How do you grip a surface where greasy side chains sit right beside charged ones? On the Anaerobacillus UPF0738 protein AWH56_015770, a binder must cover strands bearing leucine, valine and aromatic rings while accommodating neighboring aspartates, a lysine and an arginine.

The target: MAHKIEVTKLAVDEREVNVFVDHTELLLHKQIQPEGRMLADSDHIAFVYILDVDDDFIYVSFPEAVWKNLNKVLSDSLPIFLNVNEEIRVPLIQFQEELQYFISNIEENSNYGESMVQAVSKAFTFTR

The starting design, an 86-residue helical minibinder: SLSNEEQLEQLREEHGEDFDEIKALLEEALEEAREAAEAAGEPLSVLTMMYFMLKAYKEYKKKYPDNPEALDVFRQAQRIMLAMQQ

Computed backbone of the complex, before any changes:
């Protein structure tokens, strides 16, 4: 089972978005490759970005609480980075494309569950 | 727009030989996910299913590192088959 770490803060400015997570110790001294892939986690009402870390995977969960800041990533096409420490930032490649894919596919799609559909519609309706 | 089943059939029609092997590997990965969830006494989650699908992708990529078209088919099939589980 892959470790899941959770986004605790999105720091947004006019140029970029910086992602901060719990348990950064799991990333230290590791070879990190952003997969360019996202999951919709209906059970936790979250979007999960996948990292290939050494010979395993770490899931970076973006819970509903941070989705308002994700709207800005989409609307302004801002580059987005995972902050491991003061020296290491990992670009989350394909983040906007993946997120847009899920928002588009989840809209009024009962297979994702009513709670997830409603949460996505509420959070991202203003970006259409 | 196509349903998940229609998207998967379209992928099979376009990529037959690569698709059949890939689908079999992903079906095996999903069964491994079900077994892992049962062994842990937990409900099967999308995270568990994708974990095993990613492991399958990594092994497939090691076997066929110079075939970007097949790797793309693998990634597309992962997404469609995972969506079908939800």
């Amino acid at each position: 089972m892959a470790h899941k770490i959770e986004v605790t803060k999105l720091a947004v400015d006019e140029r970029e978005v910086n992602v901060f997570v719990d348990h950064t110790e799991l990333l230290l001294h590791k070879q990190i490759q952003p997969e360019g892939r996202m999951l919709a986690d209906s059970d936790h009402i979250a979007f999960v970005y996948i990292l290939d870390v050494d010979d395993d995977f770490i899931y970076v969960s973006f819970p509903e609480a941070v989705w308002k800041n994700l709207n800005k990533v989409l609307s302004d096409s801002l580059p987005i980075f995972l902050n491991v420490n003061e020296e290491i930032r990992v670009p989350l490649i394909q983040f906007q494309e993946e997120l847009q894919y899920f928002i588009s596919n989840i809209e009024e799609n009962s297979n994702y569950g009513e709670s997830m559909v409603q949460a996505v519609s509420k959070a991202f309706t203003f970006t259409r | 727009s196509l349903s998940n089943e229609e998207q998967l059939e379209q992928l099979r029609e376009e990529h037959g030989e690569d698709f059949d092997e890939i689908k079999a590997l992903l079906e095996e990965a999903l069964e491994e996910a079900r077994e892992a969830a049962e062994a842990a006494g937990e409900p099967l989650s999308v995270l568990t299913m994708m974990y095993f699908m990613l492991k399958a992708y990594k092994e497939y990529k090691k076997k066929y590192p110079d075939n970007p078209e097949a790797l793309d088919v693998f990634r597309q099939a992962q997404r469609i088959m995972l969506a079908m589980q939800q």

Every structure and outcome here is a computational prediction, with no lab measurement behind it. Each mutant is compared with the parent, the best design so far. Residues belong to the binder unless marked as the target's.

## Mutant 1: positions 51 and 75

Tyr51→Pro with Arg75→Phe is predicted to destabilize the complex greatly. On helix 3, Tyr51 lies against target Met1, Ala2 and Phe57 and hydrogen-bonds to target Asp56. Proline loses all this and probably strains the helix. On helix 4, Phe75 trades a salt bridge with target Glu35 for wider packing, and the binder shifts. The parent stays.

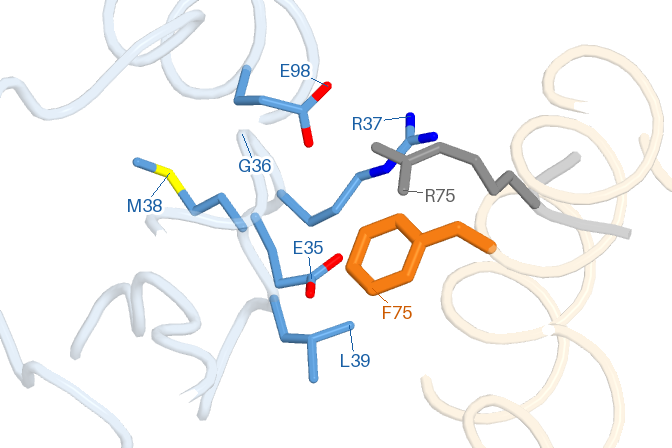
Arg75→Phe, old side chain gray and new orange, with target Glu35, Arg37, Met38 and Leu39 in blue. Here and below, any dashes link polar atoms that lie close in one sampled model; the text goes by what most predictions agree on, which may be fewer bonds.

## Mutant 2: positions 47 and 50

With Leu47→Ser and Met50→Phe, predicted affinity decreases sharply. These helix 3 residues cover target Val48, Tyr59, Leu39 and Ile50. Small, polar serine gives up leucine's packing, while phenylalanine reaches toward target Asp41 as the binder moves. Either could be responsible.

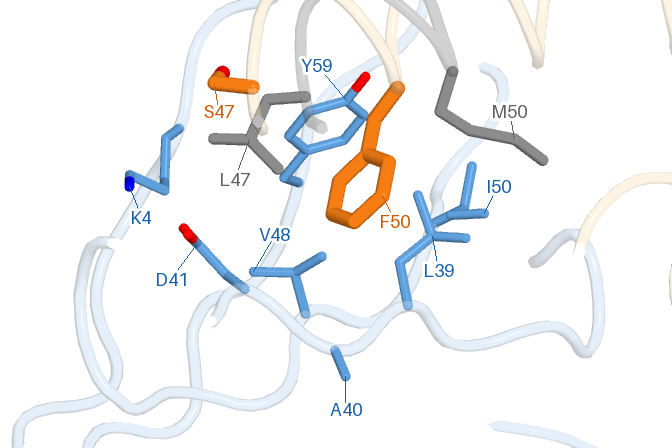
Leu47→Ser and Met50→Phe near target Leu39, Val48, Ile50 and Tyr59.

## Mutant 3: positions 46 and 75

Val46→Ile plus Arg75→Phe is predicted to be neutral. Ile46 settles against target Asp41 and Asp43, and Phe75 against target Arg37 and Leu39. Losing the salt bridge to target Glu35 and some helix 3 packing may offset these gains. Neither edit is kept.

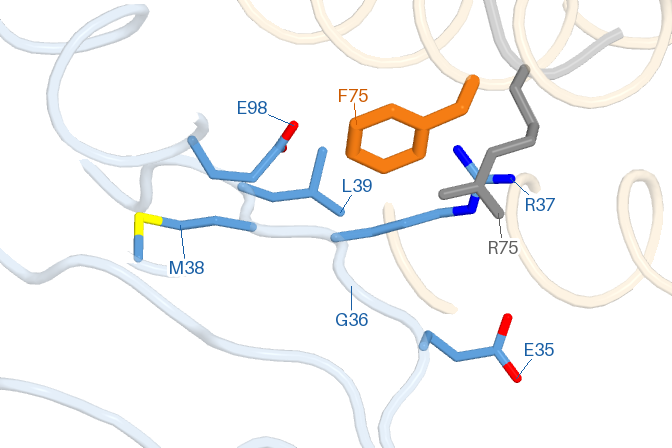
Arg75→Phe beside target Glu35, Arg37 and Leu39.

## Mutant 4: position 47

Leu47→Met is predicted to be deleterious. Methionine still touches target Val48 and Tyr59 and adds target Leu39, but polar links to target Asp56 and Glu35 disappear elsewhere. Its flexible chain may cost more to hold still than branched leucine.

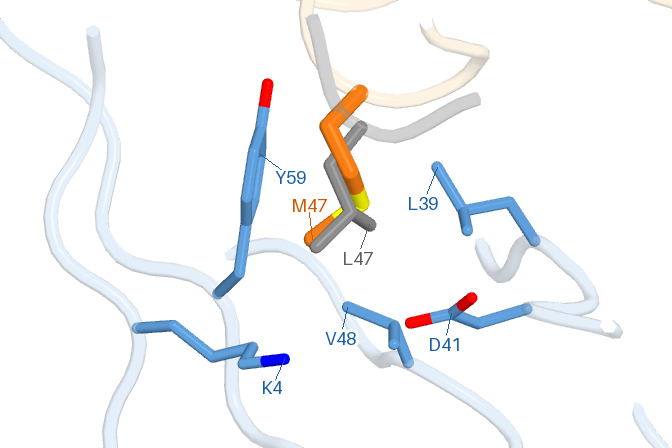
Leu47→Met among target Leu39, Val48 and Tyr59.

## Mutant 5: positions 51 and 72

Pairing Tyr51→Pro with Asp72→Asn decreases predicted affinity steeply. Position 72 has no lasting target contact either way, whereas proline again strips away tyrosine's interactions. Lacking the backbone NH a helix relies on, proline is the likelier culprit, though it is not tested alone.

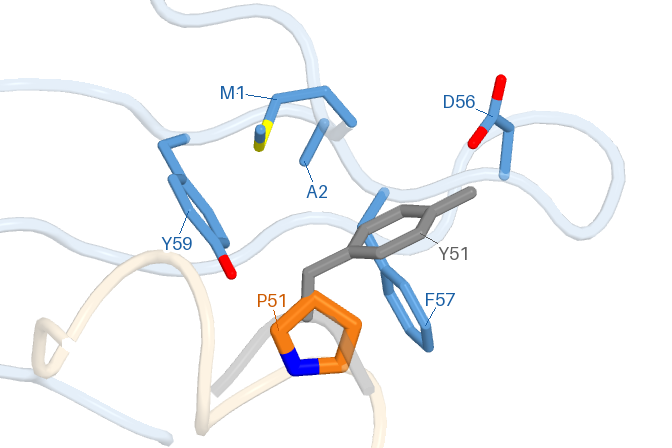
Tyr51→Pro near target Met1, Asp56, Phe57 and Tyr59.

## Mutant 6: positions 47 and 55

Leu47→Glu and Lys55→Gln are together predicted to be strongly deleterious. Glutamate forms a salt bridge with target Lys4, but abandons leucine's hydrophobic contacts and approaches target Asp41, which probably repels it. Gln55 loses a glancing contact with target Phe57, and the binder shifts.

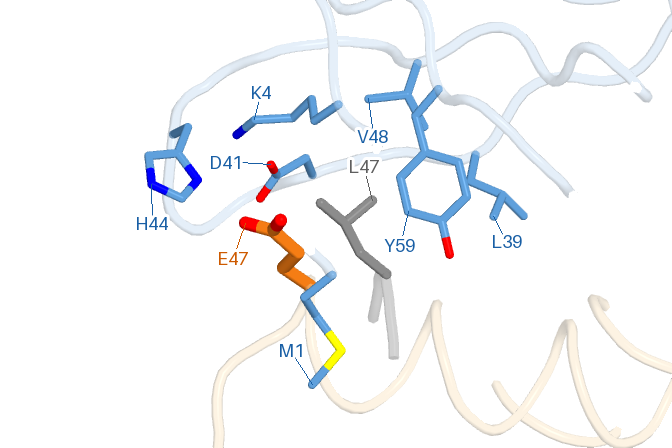
Leu47→Glu with target Lys4, Asp41, Val48 and Tyr59.

## Mutant 7: position 71

Leu71→Ile leaves predicted affinity essentially unchanged. Neither isomer makes steady contact with the target from this spot on helix 4. Tyr51 slips off target Phe57 at no apparent cost, and the starting design remains the parent.

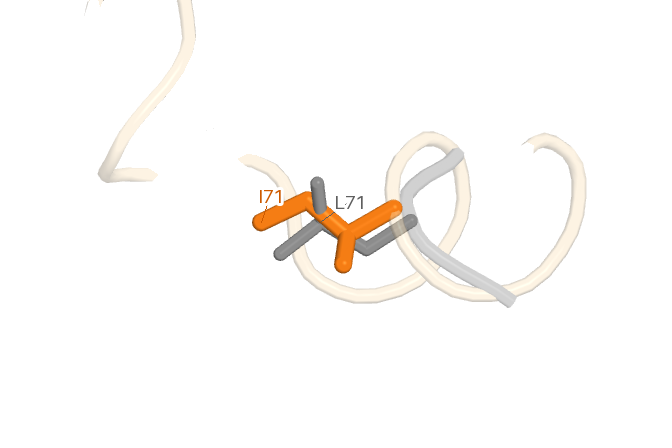
Leu71→Ile, with no target residue close enough to draw.

## Mutant 8: position 18

Asp18→Leu is predicted to stabilize the complex, giving a new parent. Neither residue engages the target from helix 2. Elsewhere, Gln7 gains a hydrogen bond to target Tyr101 and Val46 a backbone one to target Asp43, while Leu47 and Met50 lose some contacts. Mutant 3 rearranges similarly without benefit, so the contacts don't explain this gain.

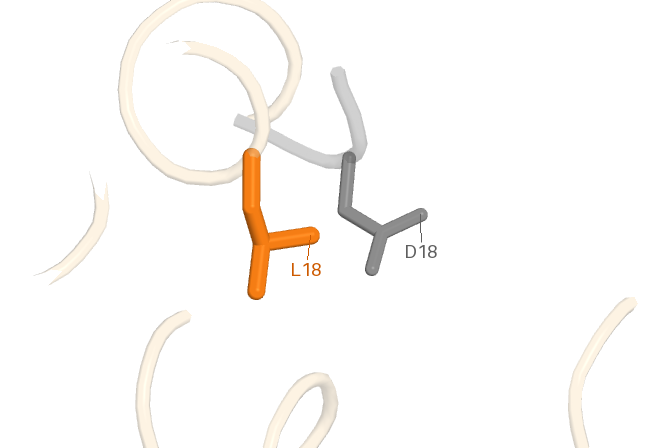
Asp18→Leu, with no target residue in drawing range.

## Mutant 9: position 46

Predicted affinity decreases with Val46→Thr. Threonine keeps the backbone hydrogen bond to target Asp43 and adds another through its hydroxyl, but loses valine's packing against target Asp41 and Asp43. The new bond may not repay the cost of pulling a hydroxyl out of water.

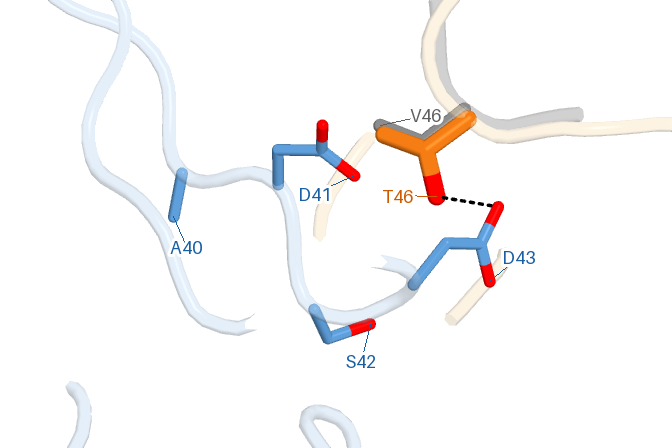
Val46→Thr beside target Asp41 and Asp43.

## Mutant 10: positions 79 and 83

Arg79→Ile with Ala83→Lys is predicted to destabilize the complex severely. On helix 4, Arg79 pairs with target Glu98 and lies against target Tyr101 and Phe102. Short, uncharged isoleucine does neither. Lys83 swaps alanine's contact with target Tyr112 for packing and a hydrogen bond at target Tyr101, apparently too little compensation.

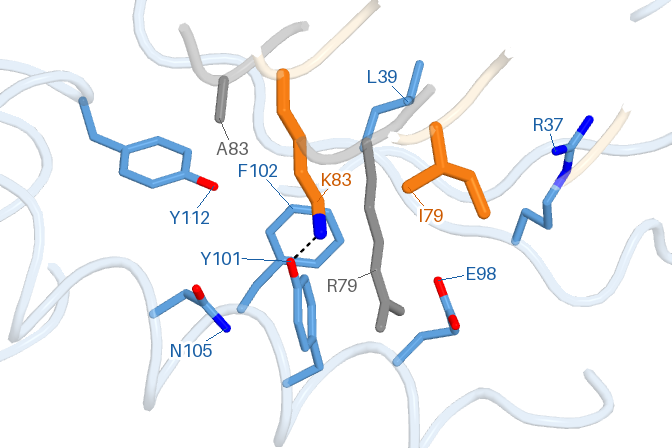
Arg79→Ile and Ala83→Lys near target Glu98, Tyr101, Phe102 and Tyr112.

## Mutant 11: position 47

Tried in the parent carrying Leu18, Leu47→Met is again predicted to be deleterious. Both side chains touch target Lys4, Asp41 and Tyr59, so the contacts offer no explanation. Leucine's shape may simply fit better.

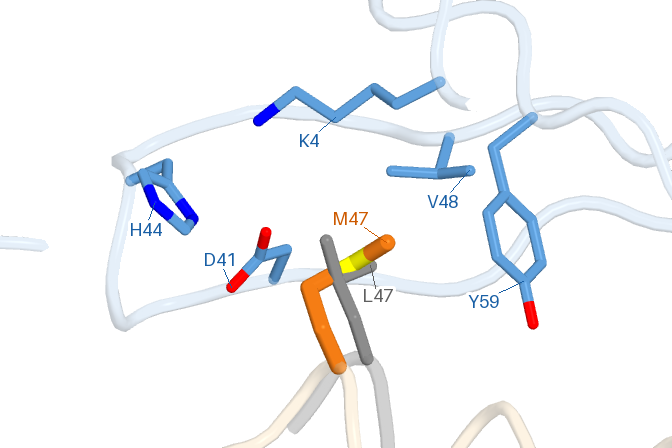
Leu47→Met among target Lys4, Asp41 and Tyr59.

## Mutant 12: positions 78 and 82

Gln78→Met and Leu82→Ala bring a large decrease in predicted affinity. Gln78's hydrogen bond to target Arg37 and Leu82's packing against target Leu39 both vanish, and neither replacement finds a steady partner. Uncovering that target leucine is a plausible cost, but the edits can't be separated.

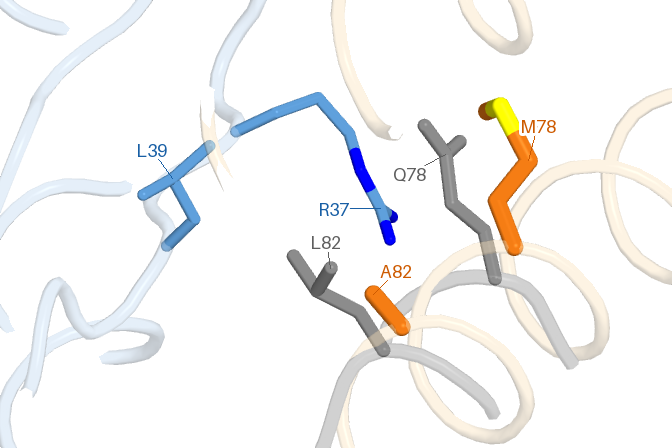
Gln78→Met and Leu82→Ala with target Arg37 and Leu39.

## Mutant 13: positions 75 and 83

Arg75→Phe with Ala83→Gly is predicted to be beneficial, and both carry forward. Phenylalanine removes a positive charge beside target Arg37, keeps packing there and reaches target Leu39. Gly83 only grazes target Tyr112, where alanine packs. In this parent Arg75 already lacks its salt bridge, which may make replacing it cheaper than in mutants 1 and 3. Still, the credit belongs to the pair.

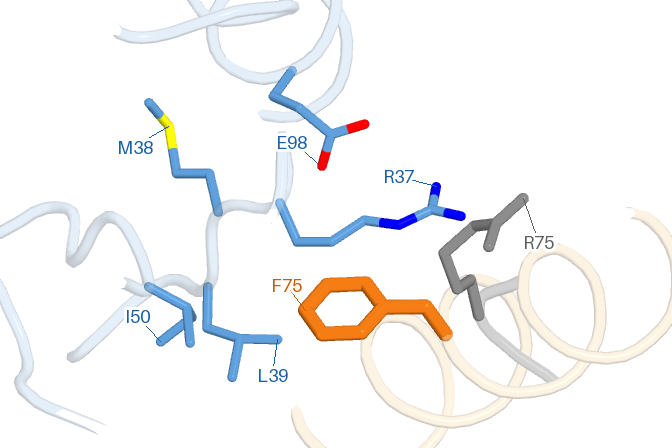
Arg75→Phe near target Arg37, Leu39 and Ile50.

## Mutant 14: positions 65 and 78

With Pro65→Ala and Gln78→Leu, predicted affinity increases, and this mutant becomes the parent. Loop position 65 has no lasting target contact. Gln78, its bond to target Arg37 already gone, rests against target Leu39, and leucine makes that contact with better-matched, nonpolar chemistry. That may explain the gain, though the loop edit could contribute. Tyr51 meanwhile loses its links to target Ala2 and Tyr59.

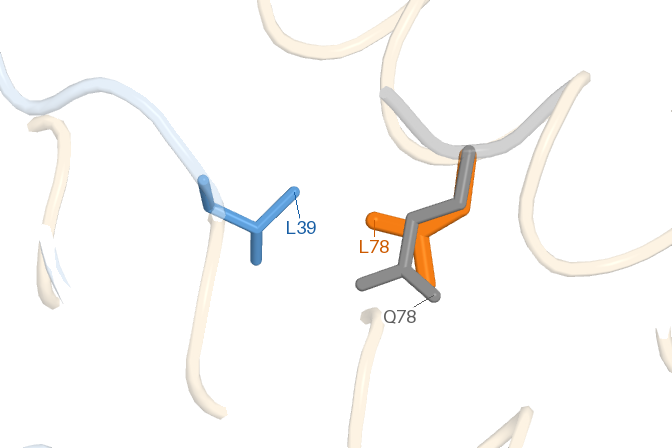
Gln78→Leu beside target Leu39.

## Mutant 15: positions 51 and 84

Tyr51→Lys plus Met84→Leu is predicted to be neutral, so the parent stays. Lysine gives up tyrosine's packing against target Met1 and His3, suggesting those contacts are worth little. Position 84 only brushes target Asn111 with either side chain.

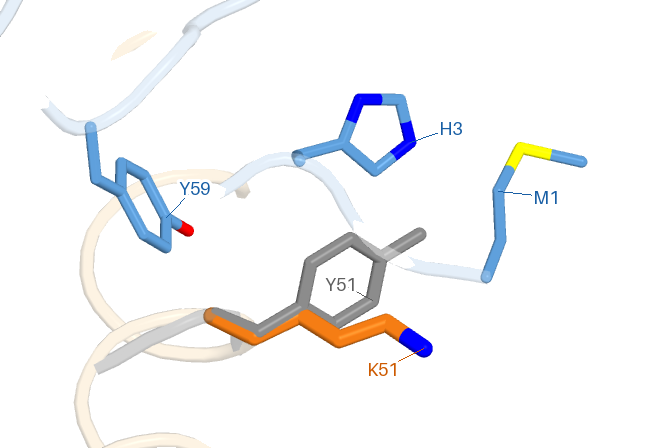
Tyr51→Lys near target Met1, His3 and Tyr59.

## Mutant 16: position 51

Alone, Tyr51→Lys leaves predicted affinity about the same and is not kept. The same packing goes, while Leu54 meets target Ile50 and Lys58 meets target Asp55. Tolerance of helix-friendly lysine suggests that proline's trouble lies in the backbone, although Tyr51 is more engaged in that earlier parent.

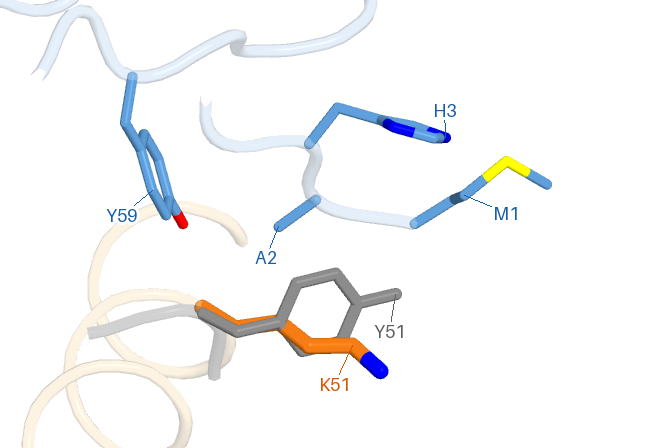
Tyr51→Lys with target Met1, Ala2, His3 and Tyr59.

## What this target wants

The best design carries Asp18→Leu, Pro65→Ala, Arg75→Phe, Gln78→Leu and Ala83→Gly. Its interface is confidently modelled, and its predicted affinity is far above the starting design's.

Its sequence: SLSNEEQLEQLREEHGELFDEIKALLEEALEEAREAAEAAGEPLSVLTMMYFMLKAYKEYKKKYADNPEALDVFFQALRIMLGMQQ

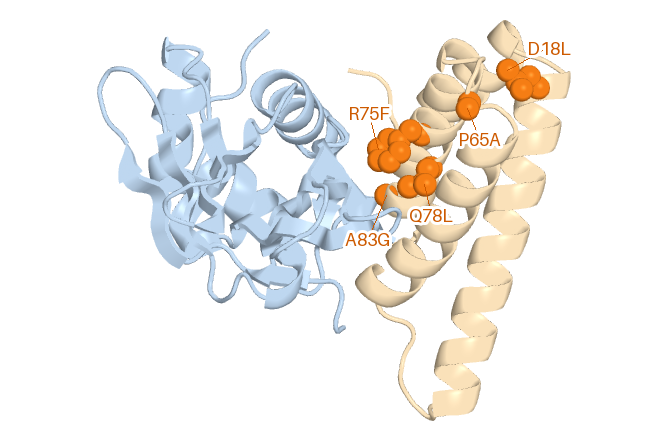
The final complex, target pale blue and binder pale orange, with side chains that differ from the start as orange spheres.

The predictions favor a hydrophobic center, with Met50, Leu54, Phe75, Leu78 and Leu82 gathered around target Leu39. Nearby, they prefer leucine at 47, against target Tyr59, and a branched nonpolar residue at 46, whose backbone bonds to target Asp43.

Around that center, the favored model matches charges: Arg79 with target Glu98, Lys58 with target Asp56, Lys61 with target Glu35, and Asp72 with target Arg37. Asn4, Gln7 and Gln86 add hydrogen bonds. None of these polar contacts is tested by a single edit.

The predictions disfavor methionine at 47 and threonine at 46. Paired edits also caution against proline at 51, serine or glutamate at 47, and shortening Arg79 or Leu82.